The starting design is a 79-residue helical minibinder directed at a sulfotransferase from Actinomycetes. It meets the target through helices 2 to 5 and their adjoining loops. All structures and outcomes described here come from model predictions, and none is a laboratory measurement.

Target sequence: MVISDSARLLFVHVQKTGGSTIQRALEPALPDARQVKGIDRHAMLGGILRAEPDLTPYWTVGFVRNPWARMLSWFRMVERFRDTERDGTQVIERKNQFMQGVAESCPDFETFIMKGLDEWTRLQTPQVRYLTTRTRRADMIGRQETLEADLRAVFARFDLPWTPLKSVNVDKSRPDYHDEYTDAMRRRVESVFAKDIAVFGYSF

Starting design: MRFSEEDLAWIRGNLDVPIDDLLARYRRVGPPELIAQFSGYGRMTGRDARRFARFLITGFGLTEEEVEELREMYPELMP

In silico complex, binder last:
């Protein structure tokens, strides 16, 4: 998440939606950028507001992504995690046992989709669940597919200076995810993320 | 709050967090966020997440509002 008290802005960071690019753009533009101490950087809106109720009037934004592209991006991150070819600066903390479990149980993308989504609660969690509470939704929901235009609209709202984005964390799966899916896998993602598809209007 | 010995052993073995720290976090972020955090903290599978949700409901004595919030946010973990 990114919070600016001066702008009264709350950015909710949904996994694998371009949030690292968004955070790297926001932090230099917002000198008072902070997080809620002691909670997950990917905390849901409801958890953030319970931990800091004074954030309730803040203008809230989060980003979403095509569920099929997002699942491939997550699997590619699991592949990179599994890769033992790393420099000495990468250390797997004990607290990252989720990634270890996924990497061990899901050796290929078909297994990740057809079994992994059932086995791992975090993988099957809809994006809309991060951006809603019982009484509230984020004020703006941007799209990874139009990230620069949507983020530029956020900057314009707060009169922040705009600098064109660099392609950071380029996800090579993005342009070609269709070829990674069988019909069964496509339907599985469609079923699991039906709420995201209906709310955000995504299609394969 | 009343905790079975089986549930305490399970929490100790799967979450590696003292019960008092778990209670403090529940109060701070609420049940849905607590499930989300522990889904990534340990090797918590869907079966384990369902067991954790039951533990929160029975062990922590969640309010009706909190139980309904869990049902809305995590219908797949509720009976």
């Amino acid at each position: 998440m990114v919070i600016s008290d001066s702008a009264r802005l709350l950015f909710v960071h949904v996994q694998k939606t371009g949030g690292s690019t968004i955070q790297r753009a926001l932090e230099p533009a917002l000198p008072d950028a902070r997080q809620v101490k002691g909670i997950d950087r990917h905390a849901m809106l409801g958890g953030i507001l319970r931990a800091e109720p004074d954030l309730t009037p803040y203008w809230t934004v989060g980003f979403v992504r095509n569920p099929w592209a997002r699942m491939l991006s997550w699997f590619r991150m699991v592949e990179r995690f599994r890769d033992t070819e790393r420099d000495g600066t990468q250390v797997i903390e004990r607290k990252n046992q989720f990634m270890q479990g996924v990497a061990e149980s899901c050796p290929d993308f078909e297994t990740f989709i057809m079994k992994g989504l059932d086995e791992w609660t975090r993988l099957q969690t809809p994006q809309v669940r991060y951006l809603t509470t019982r009484t509230r939704r984020a004020d703006m929901i941007g799209r990874q597919e139009t990230l620069e235009a949507d983020l530029r609209a956020v900057f314009a709202r707060f009169d922040l200076p705009w600098t064109p984005l660099k392609s950071v964390n380029v996800d090579k799966s993005r342009p070609d995810y269709h070829d990674e899916y069988t019909d069964a896998m496509r339907r599985r993602v469609e079923s699991v993320f039906a709420k995201d598809i209906a709310v955000f209007g995504y299609s394969f | 709050m009343r905790f079975s010995e089986e549930d305490l052993a399970w929490i100790r073995g799967n979450l590696d967090v003292p019960i008092d720290d778990l209670l403090a976090r529940y109060r701070r972020v609420g049940p849905p966020e607590l499930i989300a955090q522990f889904s990534g903290y340990g090797r918590m599978t869907g079966r384990d997440a369902r067991r954790f949700a039951r533990f929160l409901i029975t062990g922590f004595g969640l309010t009706e509002e909190e139980v309904e919030e869990l049902r809305e946010m995590y219908p797949e973990l509720m009976p």

Binder helix 2 lies against target K37, I39, R50 and A51, while helix 3 reaches target A43, M44, G47, K95 and R122. In the following loop, binder R43 forms a salt bridge with target E104. Glutamates in and just after helix 5 pair with target R50, R129 and R134. This design is the first lead, and all mutations are in the binder.

## Variant 1: G42->A

G42->A ranks far lower than the starting design. The loop glycine only grazes target Q97 and F98, and with alanine the model cannot place the binder reliably. Such slight contacts do not explain so large a loss.

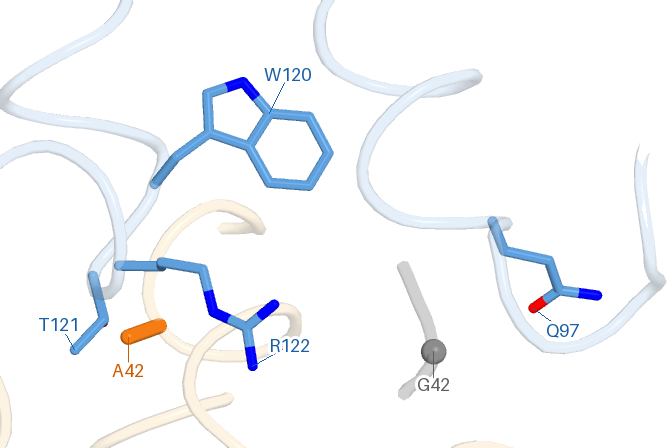
G42->A laid onto the earlier design's pose, with the old side chain gray, the new one orange and target Q97, W120, T121 and R122 blue. Only one of the repeated predictions is pictured each time, with dashes for its possible hydrogen bonds; some don't hold up in repeat predictions, and the text doesn't count them.

## Variant 2: E33->V + R43->N

E33->V + R43->N brings a large predicted loss. In the current lead, E33 on helix 3 rests against target A43 and G47 and hydrogen bonds to the M44 backbone. Binder R43 lies along target Q97 and pairs with E104. The variant has no dependable pose. Valine's side chain cannot hydrogen bond and asparagine cannot form a salt bridge, so either mutation could be responsible.

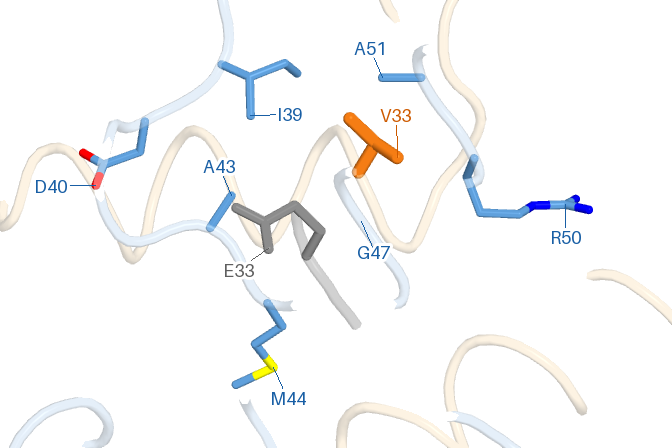
E33->V with target I39, D40, A43, M44, G47, R50 and A51.

## Variant 3: E33->W

With E33->W, the design is far less likely to bind, by the model. No clear binding mode emerges, and this time position 33 alone accounts for the loss. A carboxylate is well suited to accepting a hydrogen bond from the target M44 backbone, a role that the bulky indole probably cannot fill.

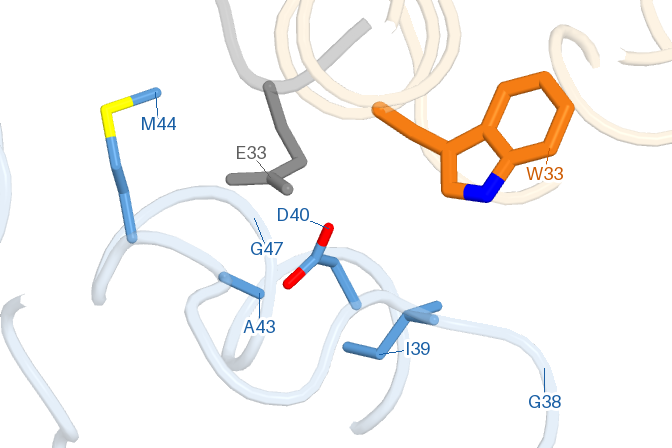
E33->W overlaid on the earlier pose, with target G38, I39, D40, A43, M44 and G47.

## Variant 4: R28->L

R28->L ranks far worse than the current lead. The helix 2 arginine hydrogen bonds to the backbone of target K37, touches I39 and A51, and shares a main-chain hydrogen bond with A51. Leucine offers nonpolar surface but no side-chain donor, so losing the bond to target K37 may be why its placement is uncertain.

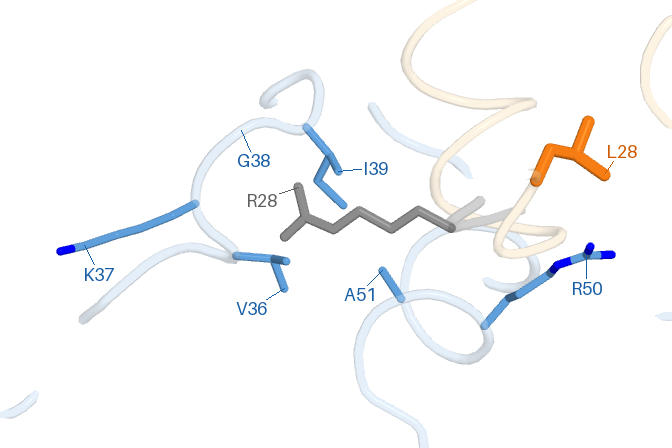
R28->L on the earlier pose, with target V36, K37, G38, I39, R50 and A51.

## Variant 5: V29->E + E76->Q

The V29->E + E76->Q variant is predicted to bind far more weakly. Binder V29, on helix 2, sits at the edge of contact with target I39, G47, R50 and A51, and binder E76, in the last loop, pairs with target R129. The mutated complex is not well defined. A new charge beside target I39 and the loss of a salt bridge are both plausible causes.

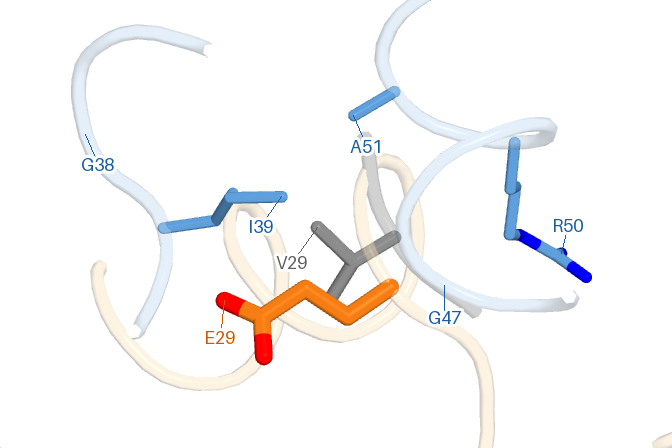
V29->E with target G38, I39, G47, R50 and A51.

## Variant 6: R28->D + E65->Y

A large predicted loss follows R28->D + E65->Y. Aspartate cannot donate arginine's hydrogen bond to the target K37 backbone, and tyrosine removes the helix 5 charge that pairs with target R134. The model finds no convincing pose. Variant 4 suggests that losing binder R28 could suffice, leaving the effect of E65->Y unknown.

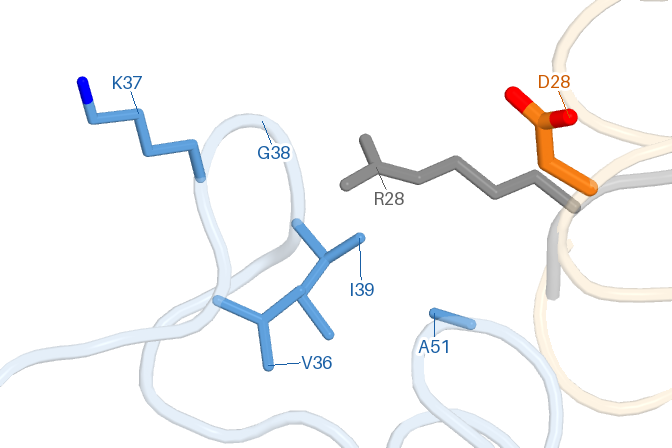
R28->D superposed on the earlier pose, with target V36, K37, G38, I39 and A51.

## Variant 7: R27->F + Q37->H

R27->F + Q37->H ranks far lower, so the starting design remains the current lead. Binder R27, on helix 2, bonds to target R50 through its own backbone, while binder Q37, on helix 3, only brushes target I39, D40 and R122. Phenylalanine could in principle keep that bond, and the contacts do not explain why the variant lacks a reliable pose.

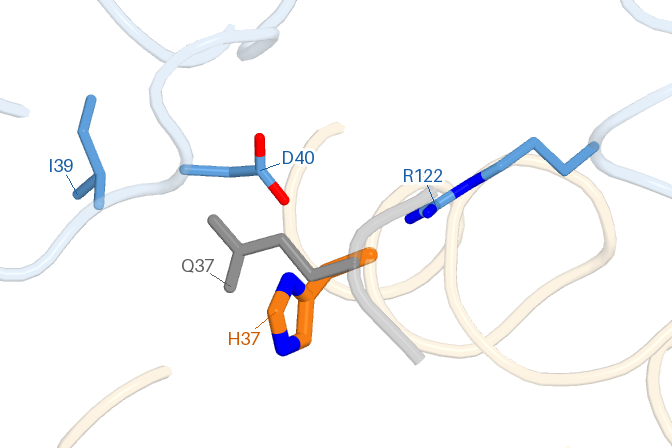
Q37->H on the earlier pose, with target I39, D40 and R122.

## Variant 8: A36->L + G40->Y

A36->L + G40->Y ranks higher and becomes the current lead. Both positions lie on helix 3. L36 keeps alanine's backbone hydrogen bond to target R122 and adds packing against M44, R122 and Y130. Where glycine hardly meets target K95, F98 and R122, binder Y40 hydrogen bonds to target N96, rests on F98 and R122, and links its main chain to that of F98. Binder A49 also gains contact with target T121. Fuller packing probably helps, although this comparison cannot divide the credit.

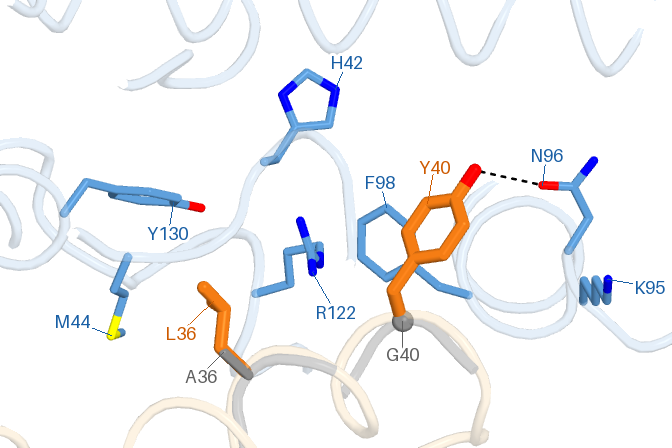
A36->L + G40->Y with target H42, M44, K95, N96, F98, R122 and Y130.

## Variant 9: D16->T + L36->I

By the model, D16->T + L36->I makes binding far less likely. Binder D16 is a loop residue without persistent target contact, whereas L36 sits against target M44, R122 and Y130. The variant cannot be positioned with confidence. Isoleucine branches closer to the backbone and may fit this patch poorly, but an effect of D16->T on the binder's fold is also possible.

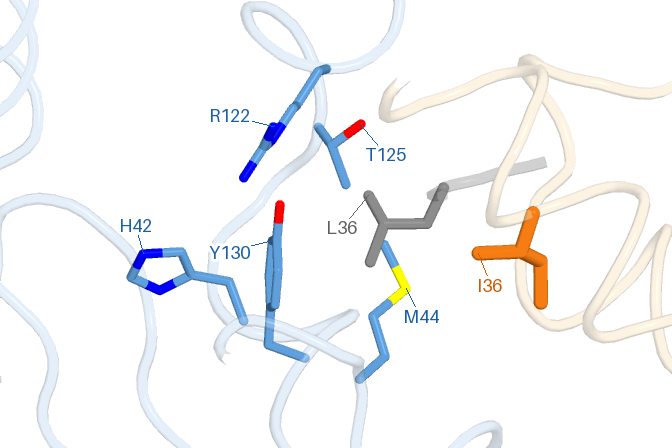
L36->I with target H42, M44, R122, T125 and Y130.

## Variant 10: Y40->G + G42->A

Y40->G + G42->A gives a predicted gain, and both mutations are carried forward. Restoring glycine gives up tyrosine's hydrogen bonds and packing, leaving light contact with target N96, F98 and R122. Binder A42, like the glycine before it, only skims target Q97 and F98. Between these positions, however, binder Y41 gains main-chain hydrogen bonds with target Q97 and F98, perhaps because a small residue at 40 lets the backbones align.

The new lead differs from variant 1 only by A36->L. Leucine therefore makes a large difference when A42 is present, and a mutation that is costly alone can belong to a better-ranked design.

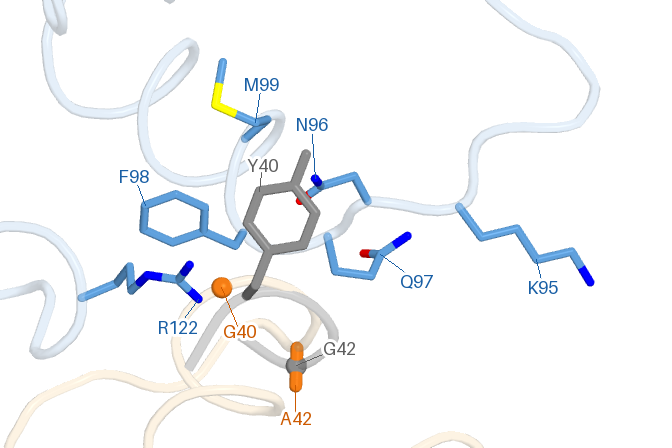
Y40->G + G42->A with target K95, N96, Q97, F98, M99 and R122.

## Variant 11: Q37->D + M73->E

Q37->D + M73->E ranks far worse than the current lead. Binder Q37 makes marginal contact with target R122. On helix 5, binder M73 lies against target M44 and R129 and bonds to R129 through its backbone. The variant yields no trustworthy pose. Aspartate may be repelled by nearby target D40, or glutamate may be poorly accommodated beside the nonpolar target M44.

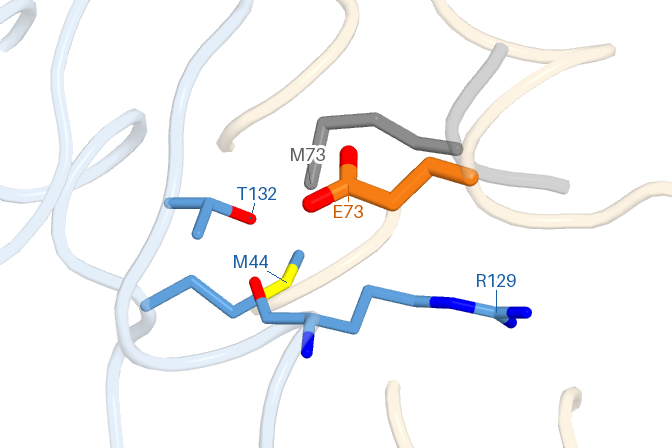
M73->E overlaid on the earlier pose, with target M44, R129 and T132.

## Variant 12: R27->Q + V29->Q

Far weaker binding is predicted for R27->Q + V29->Q. In the current lead, the R27 backbone bonds to target R50, and V29 leans on target I39. With glutamines, the binder's placement is unresolved. Position 29 may disfavor polar side chains, as variant 5 also suggests, but neither helix 2 position is tested alone.

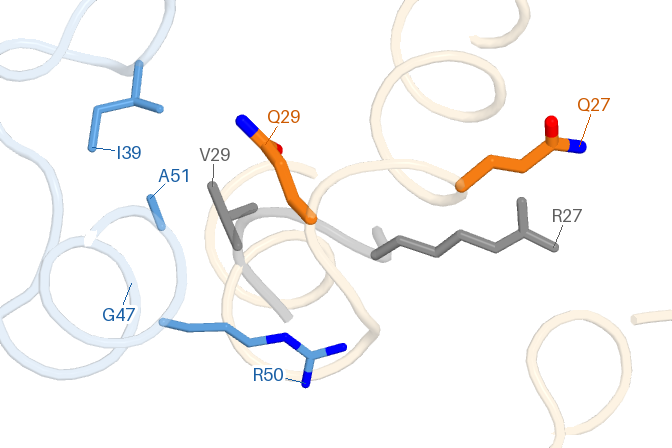
R27->Q + V29->Q on the earlier pose, with target I39, G47, R50 and A51.

## Variant 13: E69->K

E69->K produces a large predicted loss. The helix 5 glutamate lies against target R134, and the lysine variant has no well-supported pose. Although E69 makes no salt bridge itself, reversing its charge probably weakens the attraction between this acidic helix and the target arginine.

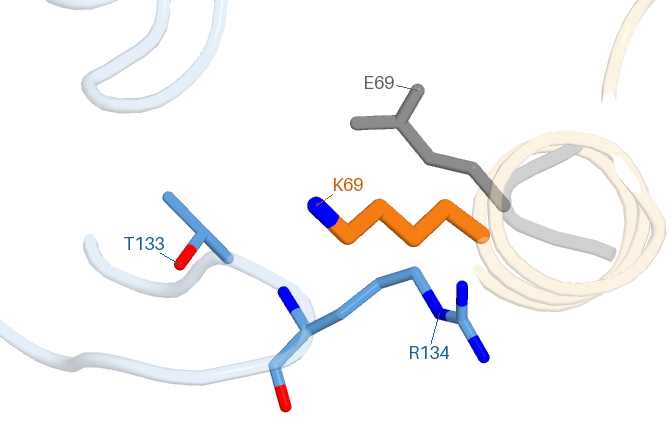
E69->K laid onto the earlier pose, with target T133 and R134.

## Variant 14: G46->R

With G46->R, the design is predicted to bind more tightly and becomes the current lead. This helix 4 position keeps its main-chain hydrogen bond with target E119, and the new side chain forms a salt bridge with target D118. The gain most likely comes from matching an acidic patch while preserving the backbone contact.

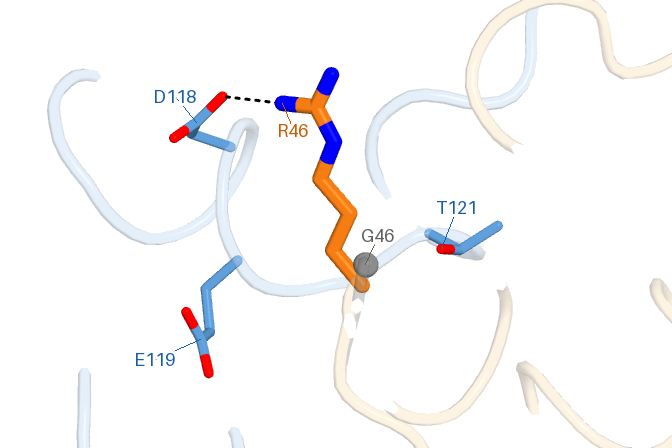
G46->R with target D118, E119 and T121.

## Variant 15: L36->F + M73->N

L36->F + M73->N ranks about level with the current lead and is not kept. F36 retains leucine's contacts and extends to target H42 and T125. N73 still touches target R129 but lacks methionine's backbone bond to it. Elsewhere, binder S39 gains a hydrogen bond to target R122, binder R28 and V29 lose their packing against target I39, and binder R43 loses its packing against target W120. These changes may offset one another.

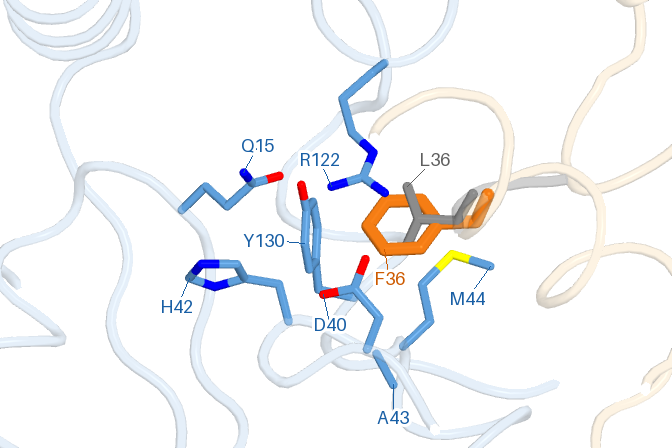
L36->F with target Q15, D40, H42, A43, M44, R122 and Y130.

## Variant 16: A42->Y

A42->Y leaves the ranking essentially unchanged, and the current lead stands. Despite its size, tyrosine meets target Q97 and F98 as faintly as alanine does. Binder L36, R43 and R46 gain packing with target T125, G101 and E119, respectively, while binder R28, S39 and T45 lose it with target I39, R122 and W120. In this background, added bulk at position 42 appears tolerated but unproductive.

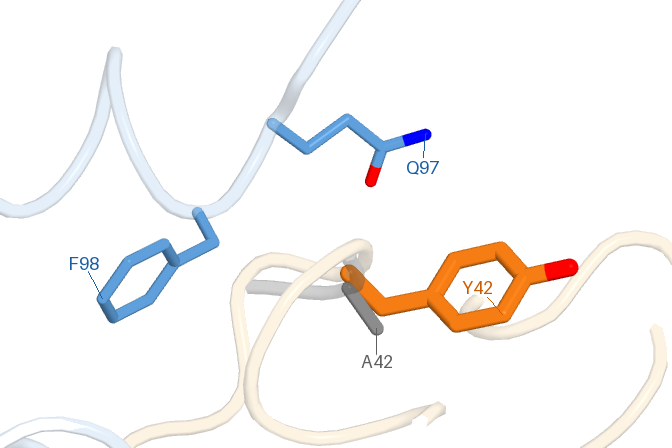
A42->Y with target Q97 and F98.

## Final design

Variant 14 is the best design overall. It carries A36->L + G42->A + G46->R, ranks far higher than the start and has a confidently predicted interface.

Final sequence: MRFSEEDLAWIRGNLDVPIDDLLARYRRVGPPELILQFSGYARMTRRDARRFARFLITGFGLTEEEVEELREMYPELMP

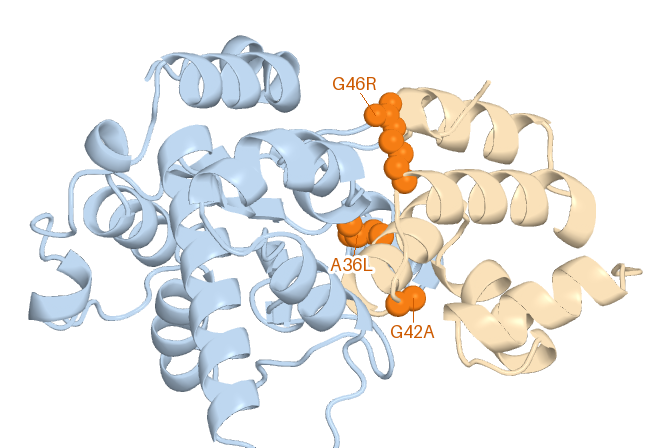
The whole final complex, with the target pale blue, the binder pale orange and the side chains that differ from the start as orange spheres.

The predictions favor a sizeable hydrophobic side chain at binder position 36, against target M44, R122 and Y130. Leucine has the clearest support, and phenylalanine is tolerated alongside M73->N. Around it, they favor specific polar partners: arginine at 28 for the target K37 backbone, glutamate at 33 for the target M44 backbone, and arginine at 46 for target D118. Binder G40 and Y41 supply backbone bonds to target N96 through F98, binder R43 pairs with target E104, and the acidic residues in and after helix 5 complement target R50, R129 and R134.

The clearest changes to avoid are leucine at binder position 28, tryptophan at 33, lysine at 69, and alanine at 42 while 36 is still alanine. Polar residues at 29, isoleucine at 36, glutamate at 73 and replacements at 27, 37, 43, 65 or 76 also merit caution, although the evidence against them comes only from paired mutations.